Student: A tyrosine sits at one end of a strand in this site on an Alicyclobacillus thioesterase. How does our minibinder meet it?

Target: MTTKTQIEILVRSTEIDVNGHVNNAKYLEYLEWGREDWYEQLGLDYQTLKDMDIVTVVAHISADYKAEAIQNDRLRIITWLDSVRNTSMTMKQTINNQHDVVVLEATVVIVTVSASSHEKIRVPDQIRSLV

Starting binder: SREALRARAERLARELLRHAPGVEEVKLSEDPNGHLHLEIDFAPDDVDEVVVRVEYGPDDYETFRAPRPRN

Structure prediction before any mutation:
């Protein structure tokens, strides 16, 4: 059983392109904020991991843009850990609007690395146990 | 159209360079309904340019390079 975390964002006029829709790259920033919240809520924030000599590095993102978002939409970014391999893990994220329409689906591959040696390390048990 | 998807890819590449350091390669494609699919690979070190690949179909793609903005 995995914990799903959620943040909510109000789309502002500064996030809208000339076509009246959220810039496609801006969604990646929303996804990053969702992952930061997931780490924080699970007690695995940047400093906690750093004190354990662990840094997480995003290696790959796959995203499917399912619907457009416009100014004043309320987007929910939902994040959860899907699976763990030896030195990498996969998070899945969705972005839904206020009408529960899926706007975006993403898969994020994250590698755990030693902060001091910069080498890949086994995903720590604190994360591995969350799957 | 090709021209539309390529223009979307160019805009996306520019925005990624502003918001996501470490991007090495970006692949873009469009499903039959016009929905965008994006794949991004990140490098462990800084790279001077991003490789952008726009896929129109099997074995039908274009590749171009976008330089990183300088500080």
């Amino acid at each position: 059983m995995t914990t799903k975390t959620q943040i909510e964002i109000l789309v502002r006029s500064t996030e809208i392109d000339v076509n009246g829709h959220v810039n496609n790259a801006k969604y990646l920033e929303y996804l990053e904020w969702g992952r930061e919240d997931w780490y924080e809520q699970l007690g695995l924030d940047y400093q906690t991991l750093k004190d354990m000599d662990i840094v997480t590095v995003v290696a790959h993102i796959s995203a499917d843009y399912k619907a457009e978002a416009i100014q004043n939409d309320r987007l929910r970014i939902i994040t959860w850990l899907d699976s763990v391999r030896n030195t990498s893990m996969t998070m899945k994220q969705t972005i839904n609007n206020q009408h529960d329409v899926v706007v975006l689906e993403a898969t994020v591959v994250i590698v755990t690395v030693s902060a001091s040696s910069h080498e890949k390390i086994r995903v720590p048990d604190q994360i591995r146990s969350l799957v | 159209s090709r021209e539309a998807l390529r223009a979307r890819a160019e805009r996306l590449a520019r925005e990624l360079l502003r918001h996501a350091p470490g991007v090495e390669e970006v692949k873009l494609s469009e499903d039959p309904n016009g929905h965008l699919h994006l794949e991004i690979d990140f490098a462990p070190d800084d790279v001077d340019e991003v490789v952008v690949r726009v896929e129109y179909g099997p074995d039908d793609y274009e590749t171009f390079r976008a330089p990183r903005p300088r500080n």

Tutor: That is target Y65. The binder's second strand pairs with it and its neighbours, binder L36, L38, I40 and F42 making backbone hydrogen bonds to target Y65, A63, I61 and A59, respectively. The binder's first helix leans on target N24, A25 and L28. All structures here are modelled, and the effects on binding are predicted from them, not measured.

Student: What happens with H to K at position 19, H to R at 37, L to W at 38 and I to F at 40?

Tutor: This variant is predicted to diminish binding. Binder R37 trades hydrogen bonds for a salt bridge with target D64, and K19 reaches A25. F40 now touches target L28, but binder positions 16 and 38 both lose it. The rings may crowd that spot, though no swap is isolated.

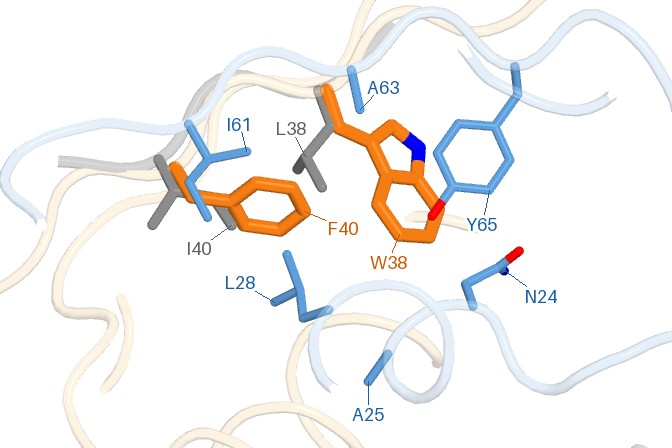
L to W at 38 and I to F at 40 near target L28 and Y65, with old side chains gray, new ones orange and target residues blue. Only one of the repeated predictions is pictured each time, with dashes for its possible hydrogen bonds; only those that persist from model to model count as bonds in the text.

Student: And along the strand, L to F at position 38, E to D at 39, D to Q at 41 and F to Y at 42?

Tutor: Together they are predicted to be harmful. Binder F38 keeps target L28 but leaves Y65, and I40 loses its backbone bond to H60. Binder D39 adds a bond to S62, Q41 shifts from H60 to A59, and Y42 retains the old contacts. The strand may fit less well overall.

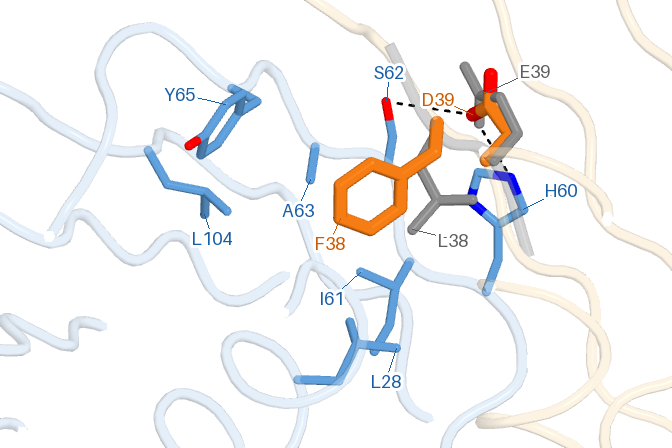
L to F at 38 and E to D at 39, with target L28, H60, S62 and Y65.

Student: What about E to D at position 39 alone?

Tutor: Predicted binding is about the same. The shorter acid still hydrogen-bonds to target H60 and adds a bond to S62, while binder L38 slips off L28. Either acid seems to suit these polar neighbours. The start remains the running best.

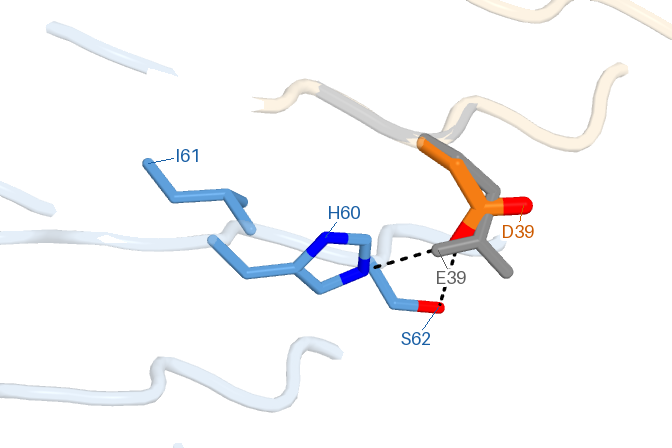
E to D at 39 beside target H60 and S62.

Student: Suppose we swap L to F at position 16, H to Y at 37, L to H at 38 and I to M at 40.

Tutor: That is predicted to diminish binding sharply. Binder Y37 loses the histidine's hydrogen bonds to target A63 and D64. H38 bonds to Y65 but abandons L28, which F16 and M40 touch. A polar ring may be a poor replacement for leucine in this oily patch.

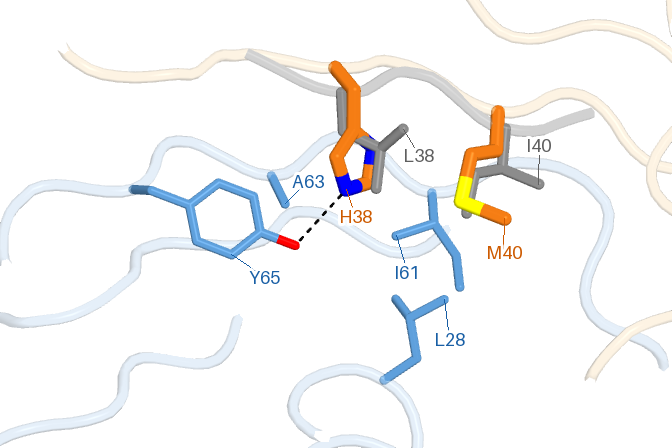
L to H at 38 and I to M at 40 near target L28, I61 and Y65.

Student: How about L to E at position 12, L to T at 16, L to K at 38 and F to V at 42?

Tutor: The variant is predicted to be very harmful, and has no reliable bound structure. The original binder residues cover target A25, L28, Y65 and V58, so adding charge and shrinking side chains plausibly removes much of the hydrophobic fit.

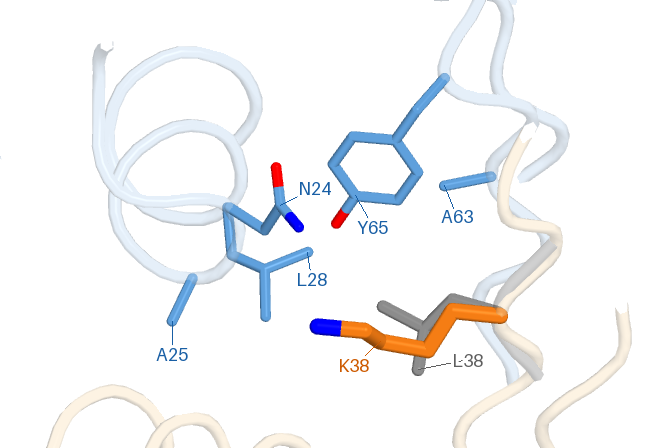
L to K at 38 among target A25, L28 and Y65.

Student: And E to R at position 15, L to V at 36, E to L at 39 and I to V at 40?

Tutor: These are predicted to diminish binding greatly. The binder cannot be placed with confidence, so the new contacts are unknown. Leucine at 39 cannot offer target H60 the glutamate's hydrogen bond, but any of the swaps could contribute.

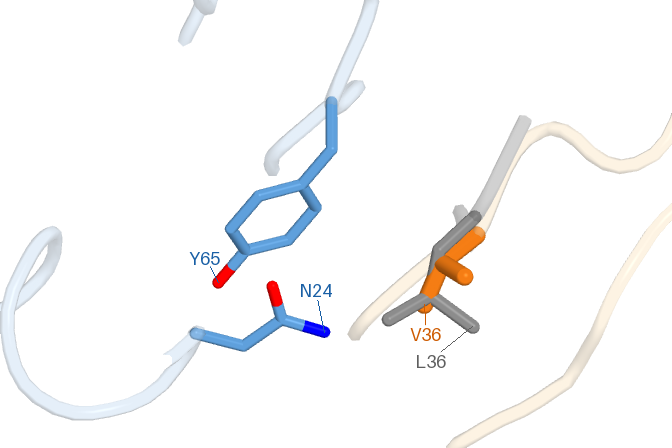
L to V at 36 near target N24 and Y65.

Student: What of L to Y at position 16, L to F at 38, E to F at 39 and I to V at 40?

Tutor: Again the set is predicted to be very harmful, with the docking uncertain. Both binder leucines that meet target L28 become rings, and the acid beside H60 goes. Crowding is possible, but unconfirmed.

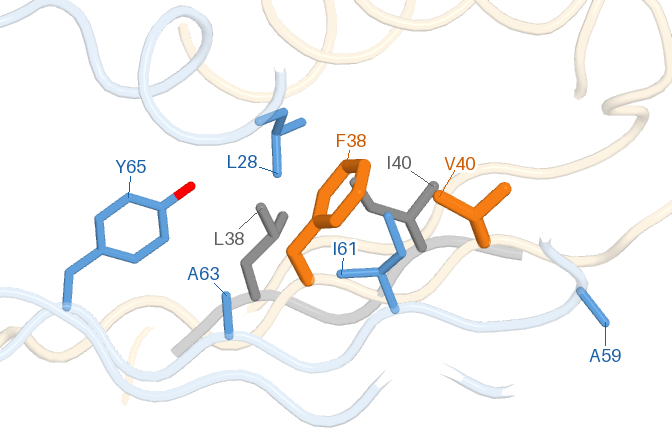
L to F at 38 and I to V at 40 near target L28, I61 and Y65.

Student: What does F to P at position 42 do by itself?

Tutor: It is predicted to diminish binding severely. Binder F42 lies against target V58, A59 and I61; proline touches only V58. The backbone bond to A59 also disappears, consistent with proline having no amide hydrogen to donate.

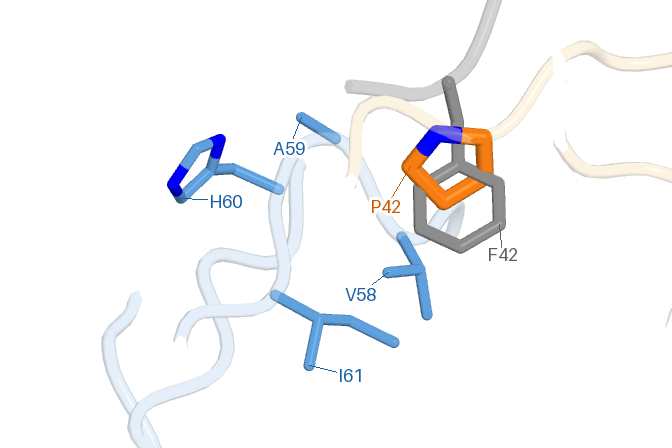
F to P at 42 beside target V58, A59 and I61.

Student: And F to W at position 42?

Tutor: That is predicted to be harmful, though less so. Tryptophan keeps the backbone bond and old contacts, and adds target H60. However, binder L12 loses N24 and L16 loses L28, suggesting that the larger ring shifts the helix.

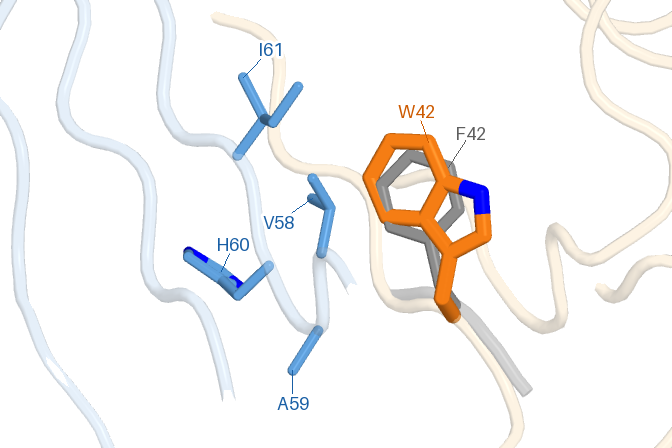
F to W at 42 with target V58, A59, H60 and I61.

Student: Next door, what about D to F at position 41?

Tutor: This swap is predicted to be harmless, with no real gain. The ring rests against target H60 in place of the aspartate's hydrogen bond. Binder H37 and I40 lose bonds to A63 and H60, while I40 gains L28, so the changes may balance. The aspartate stays.

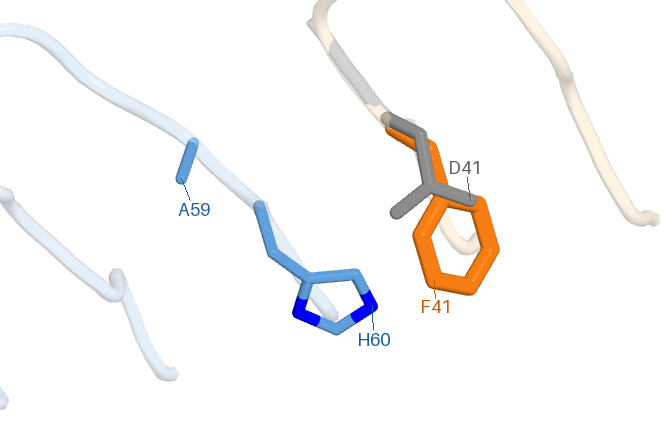
D to F at 41 beside target A59 and H60.

Student: And D to P at position 41?

Tutor: Proline is predicted to diminish binding drastically, leaving no trustworthy complex. Since phenylalanine is tolerated, losing the acid's bond to target H60 is an unlikely explanation. Proline more probably distorts the pairing strand.

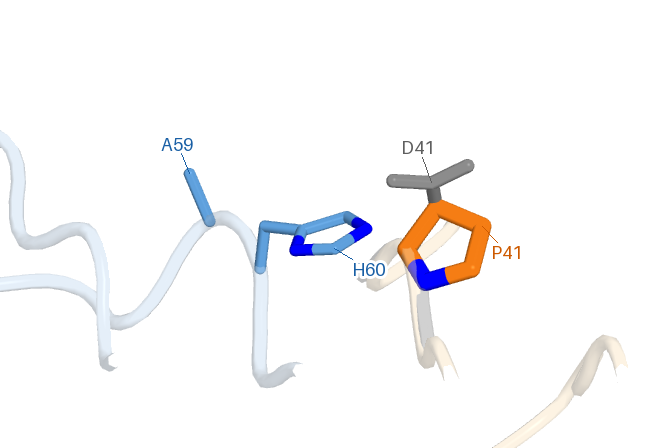
D to P at 41 near target A59 and H60.

Student: What happens with only L to V at position 36?

Tutor: It is predicted to be harmful. Binder V36 retains both the backbone bond and the side-chain contact with target Y65, so the contacts do not explain it. Perhaps leucine's longer reach covers the ring better.

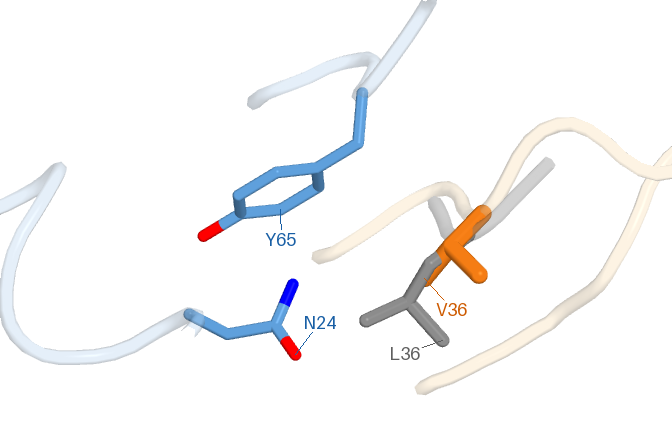
L to V at 36 with target N24 and Y65.

Student: Consider R to L at position 8, L to M at 12 and E to Q at 15 in the helix, plus I to V at 40.

Tutor: This variant is predicted to boost binding, and becomes the running best. The contacts hardly show why. Binder L8 only grazes target N24, as arginine does; M12 keeps N24 but loses A25; Q15 stays against A25; and V40 preserves the backbone bonds. Removing the charge at 15 might suit a helix bearing target E29 and E32, but no single swap earns the credit.

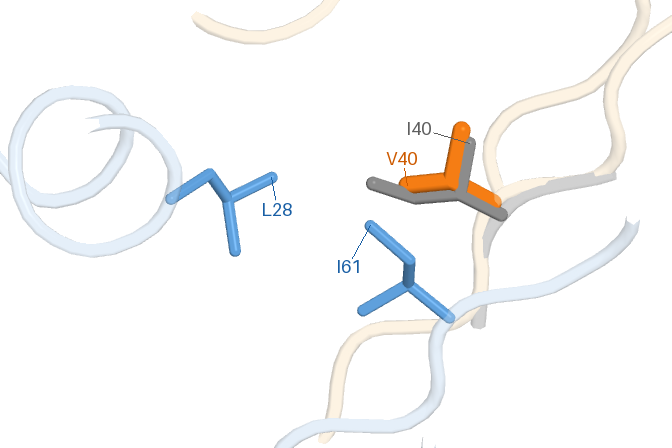
I to V at 40 near target L28 and I61.

Student: From there, what about Q to H at position 15, L to F at 16, L to Y at 38 and V to I at 40?

Tutor: They are predicted to be very harmful. Binder H15 stays on target A25, and F16 touches both A25 and L28. Y38 keeps Y65 but loses L28, which I40 picks up. The added bulk may fit badly between the binder's helix and strand.

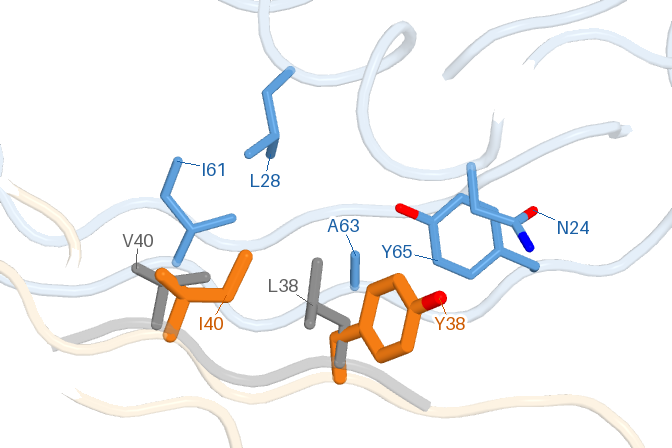
L to Y at 38 and V to I at 40 with target L28, I61 and Y65.

Student: And Q to Y at position 15, L to I at 16, L to V at 38 and V to A at 40?

Tutor: This set is predicted to diminish binding strongly. Binder Y15 gains a hydrogen bond to target E29, and the strand stays paired, but neither I16 nor V38 reaches L28. Leaving that leucine less covered may outweigh the new bond.

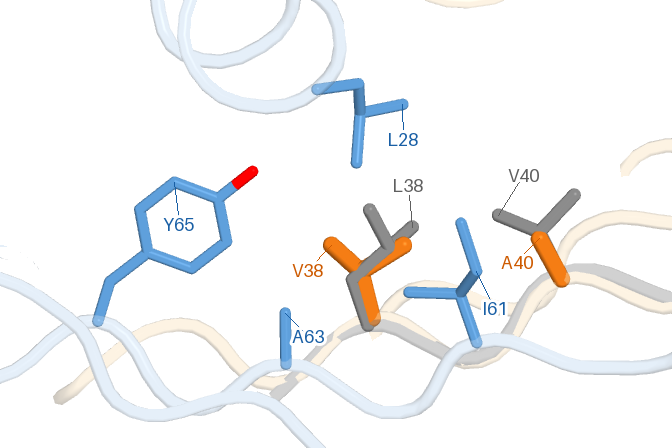
L to V at 38 and V to A at 40 near target L28, I61 and Y65.

Student: What does H to F at position 35, on the same strand, do?

Tutor: Predicted binding barely moves. Binder H35 only brushes target Y65 and K66, whereas phenylalanine settles against K66. That peripheral contact seems to add little, and the swap is not kept.

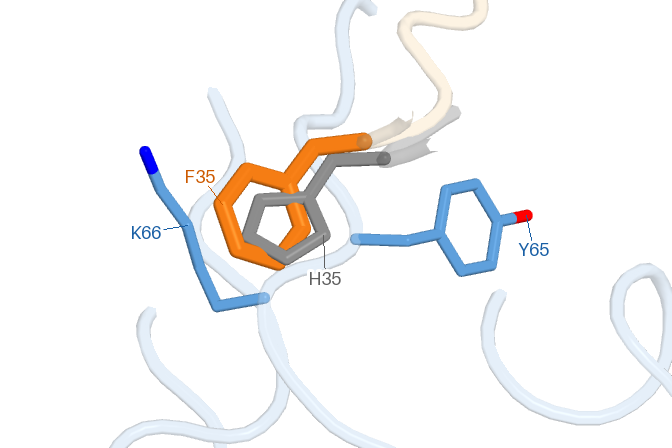
H to F at 35 beside target Y65 and K66.

Student: How about Q to M at position 15, L to W at 16, L to A at 36 and L to F at 38?

Tutor: The combination is predicted to be highly harmful, although the old contacts survive and binder F38 adds packing with target A63. Alanine probably covers Y65 poorly, echoing valine at 36. Binder D31 also comes close to target D64, where like charges may repel.

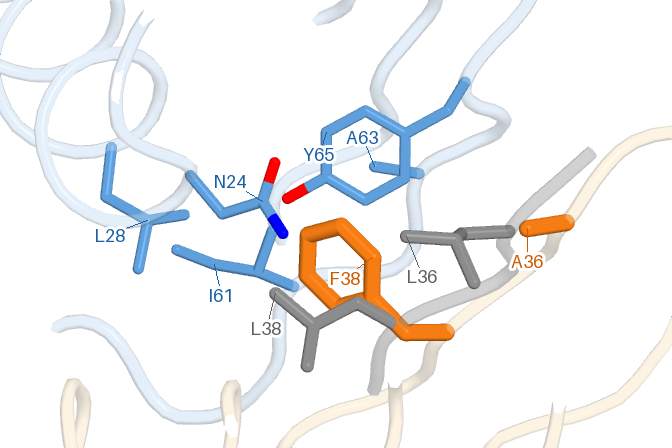
L to F at 38 and L to A at 36 with target L28, A63 and Y65.

Student: Back in the helix, what about L to A at position 17?

Tutor: It is predicted to be helpful, and joins the running best. Neither side chain makes a lasting contact with the target, so the cause is unclear. Alanine favours helices and might help this one settle against the rest of the binder.

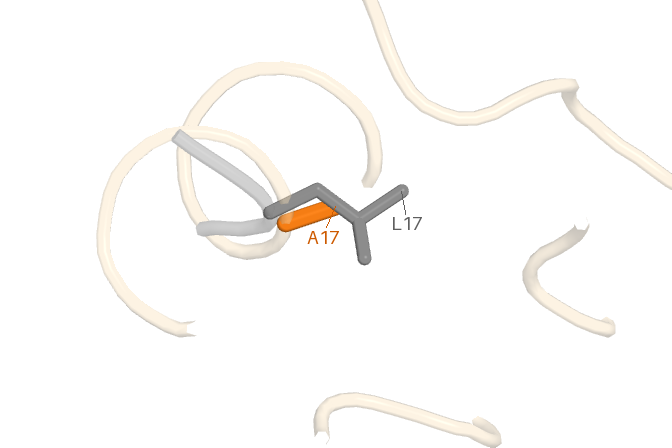
L to A at 17, with no target residue near enough to draw.

Student: And Y to R at position 61, in the binder's fourth strand?

Tutor: That is predicted to be neutral. Neither residue engages the target consistently, which probably explains it. The tyrosine stays.

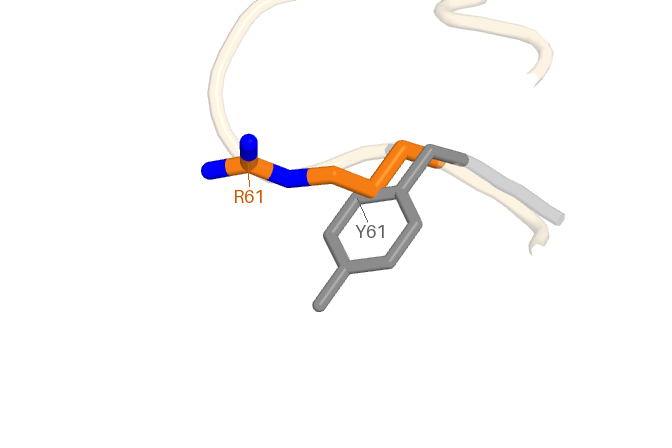
Y to R at 61, with no target residue close enough to show.

Student: Which design comes out best overall?

Tutor: The one carrying R to L at 8, L to M at 12, E to Q at 15, L to A at 17 and I to V at 40. It is predicted to bind far better than the start. Its confidently modelled interface keeps the strand pairing, with binder Q15 hydrogen-bonding to target N23 and binder H19 to target E32.

Final binder: SREALRALAERMARQLARHAPGVEEVKLSEDPNGHLHLEVDFAPDDVDEVVVRVEYGPDDYETFRAPRPRN

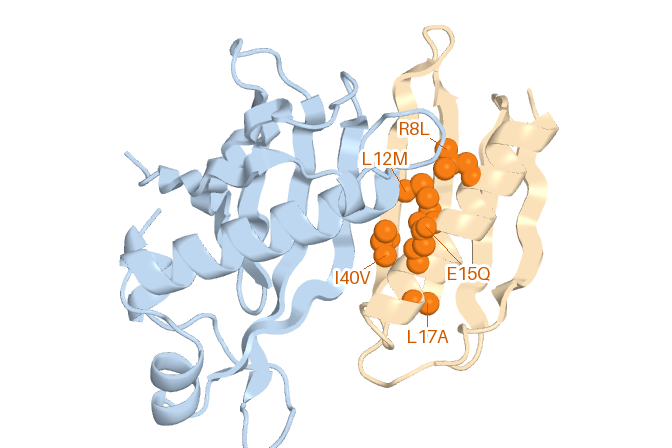
The final complex, target pale blue and binder pale orange, with side chains that differ from the start as orange spheres.

Student: So what does this target want from a binder?

Tutor: The predictions favor an unbroken strand paired with target A59 through Y65, lined with hydrophobic side chains of the right size. On the binder, that means leucine at 36 against Y65, and phenylalanine at 42 against V58, A59 and I61. Leucines at 16 and 38 cover L28, though the evidence for them comes from combined swaps.

The strand's polar contacts appear more forgiving. Histidine at 37 bonds to target D64, either acid serves at 39, and 41 accepts aspartate or phenylalanine beside H60. Methionine at 12, glutamine at 15 and valine at 40 are favored as a group with leucine at 8, while alanine at 17 seems to help indirectly.

The predictions argue against proline at 41 or 42, tryptophan at 42, a shorter side chain at 36, and combinations that put rings, charges or smaller residues in place of the leucines facing target L28.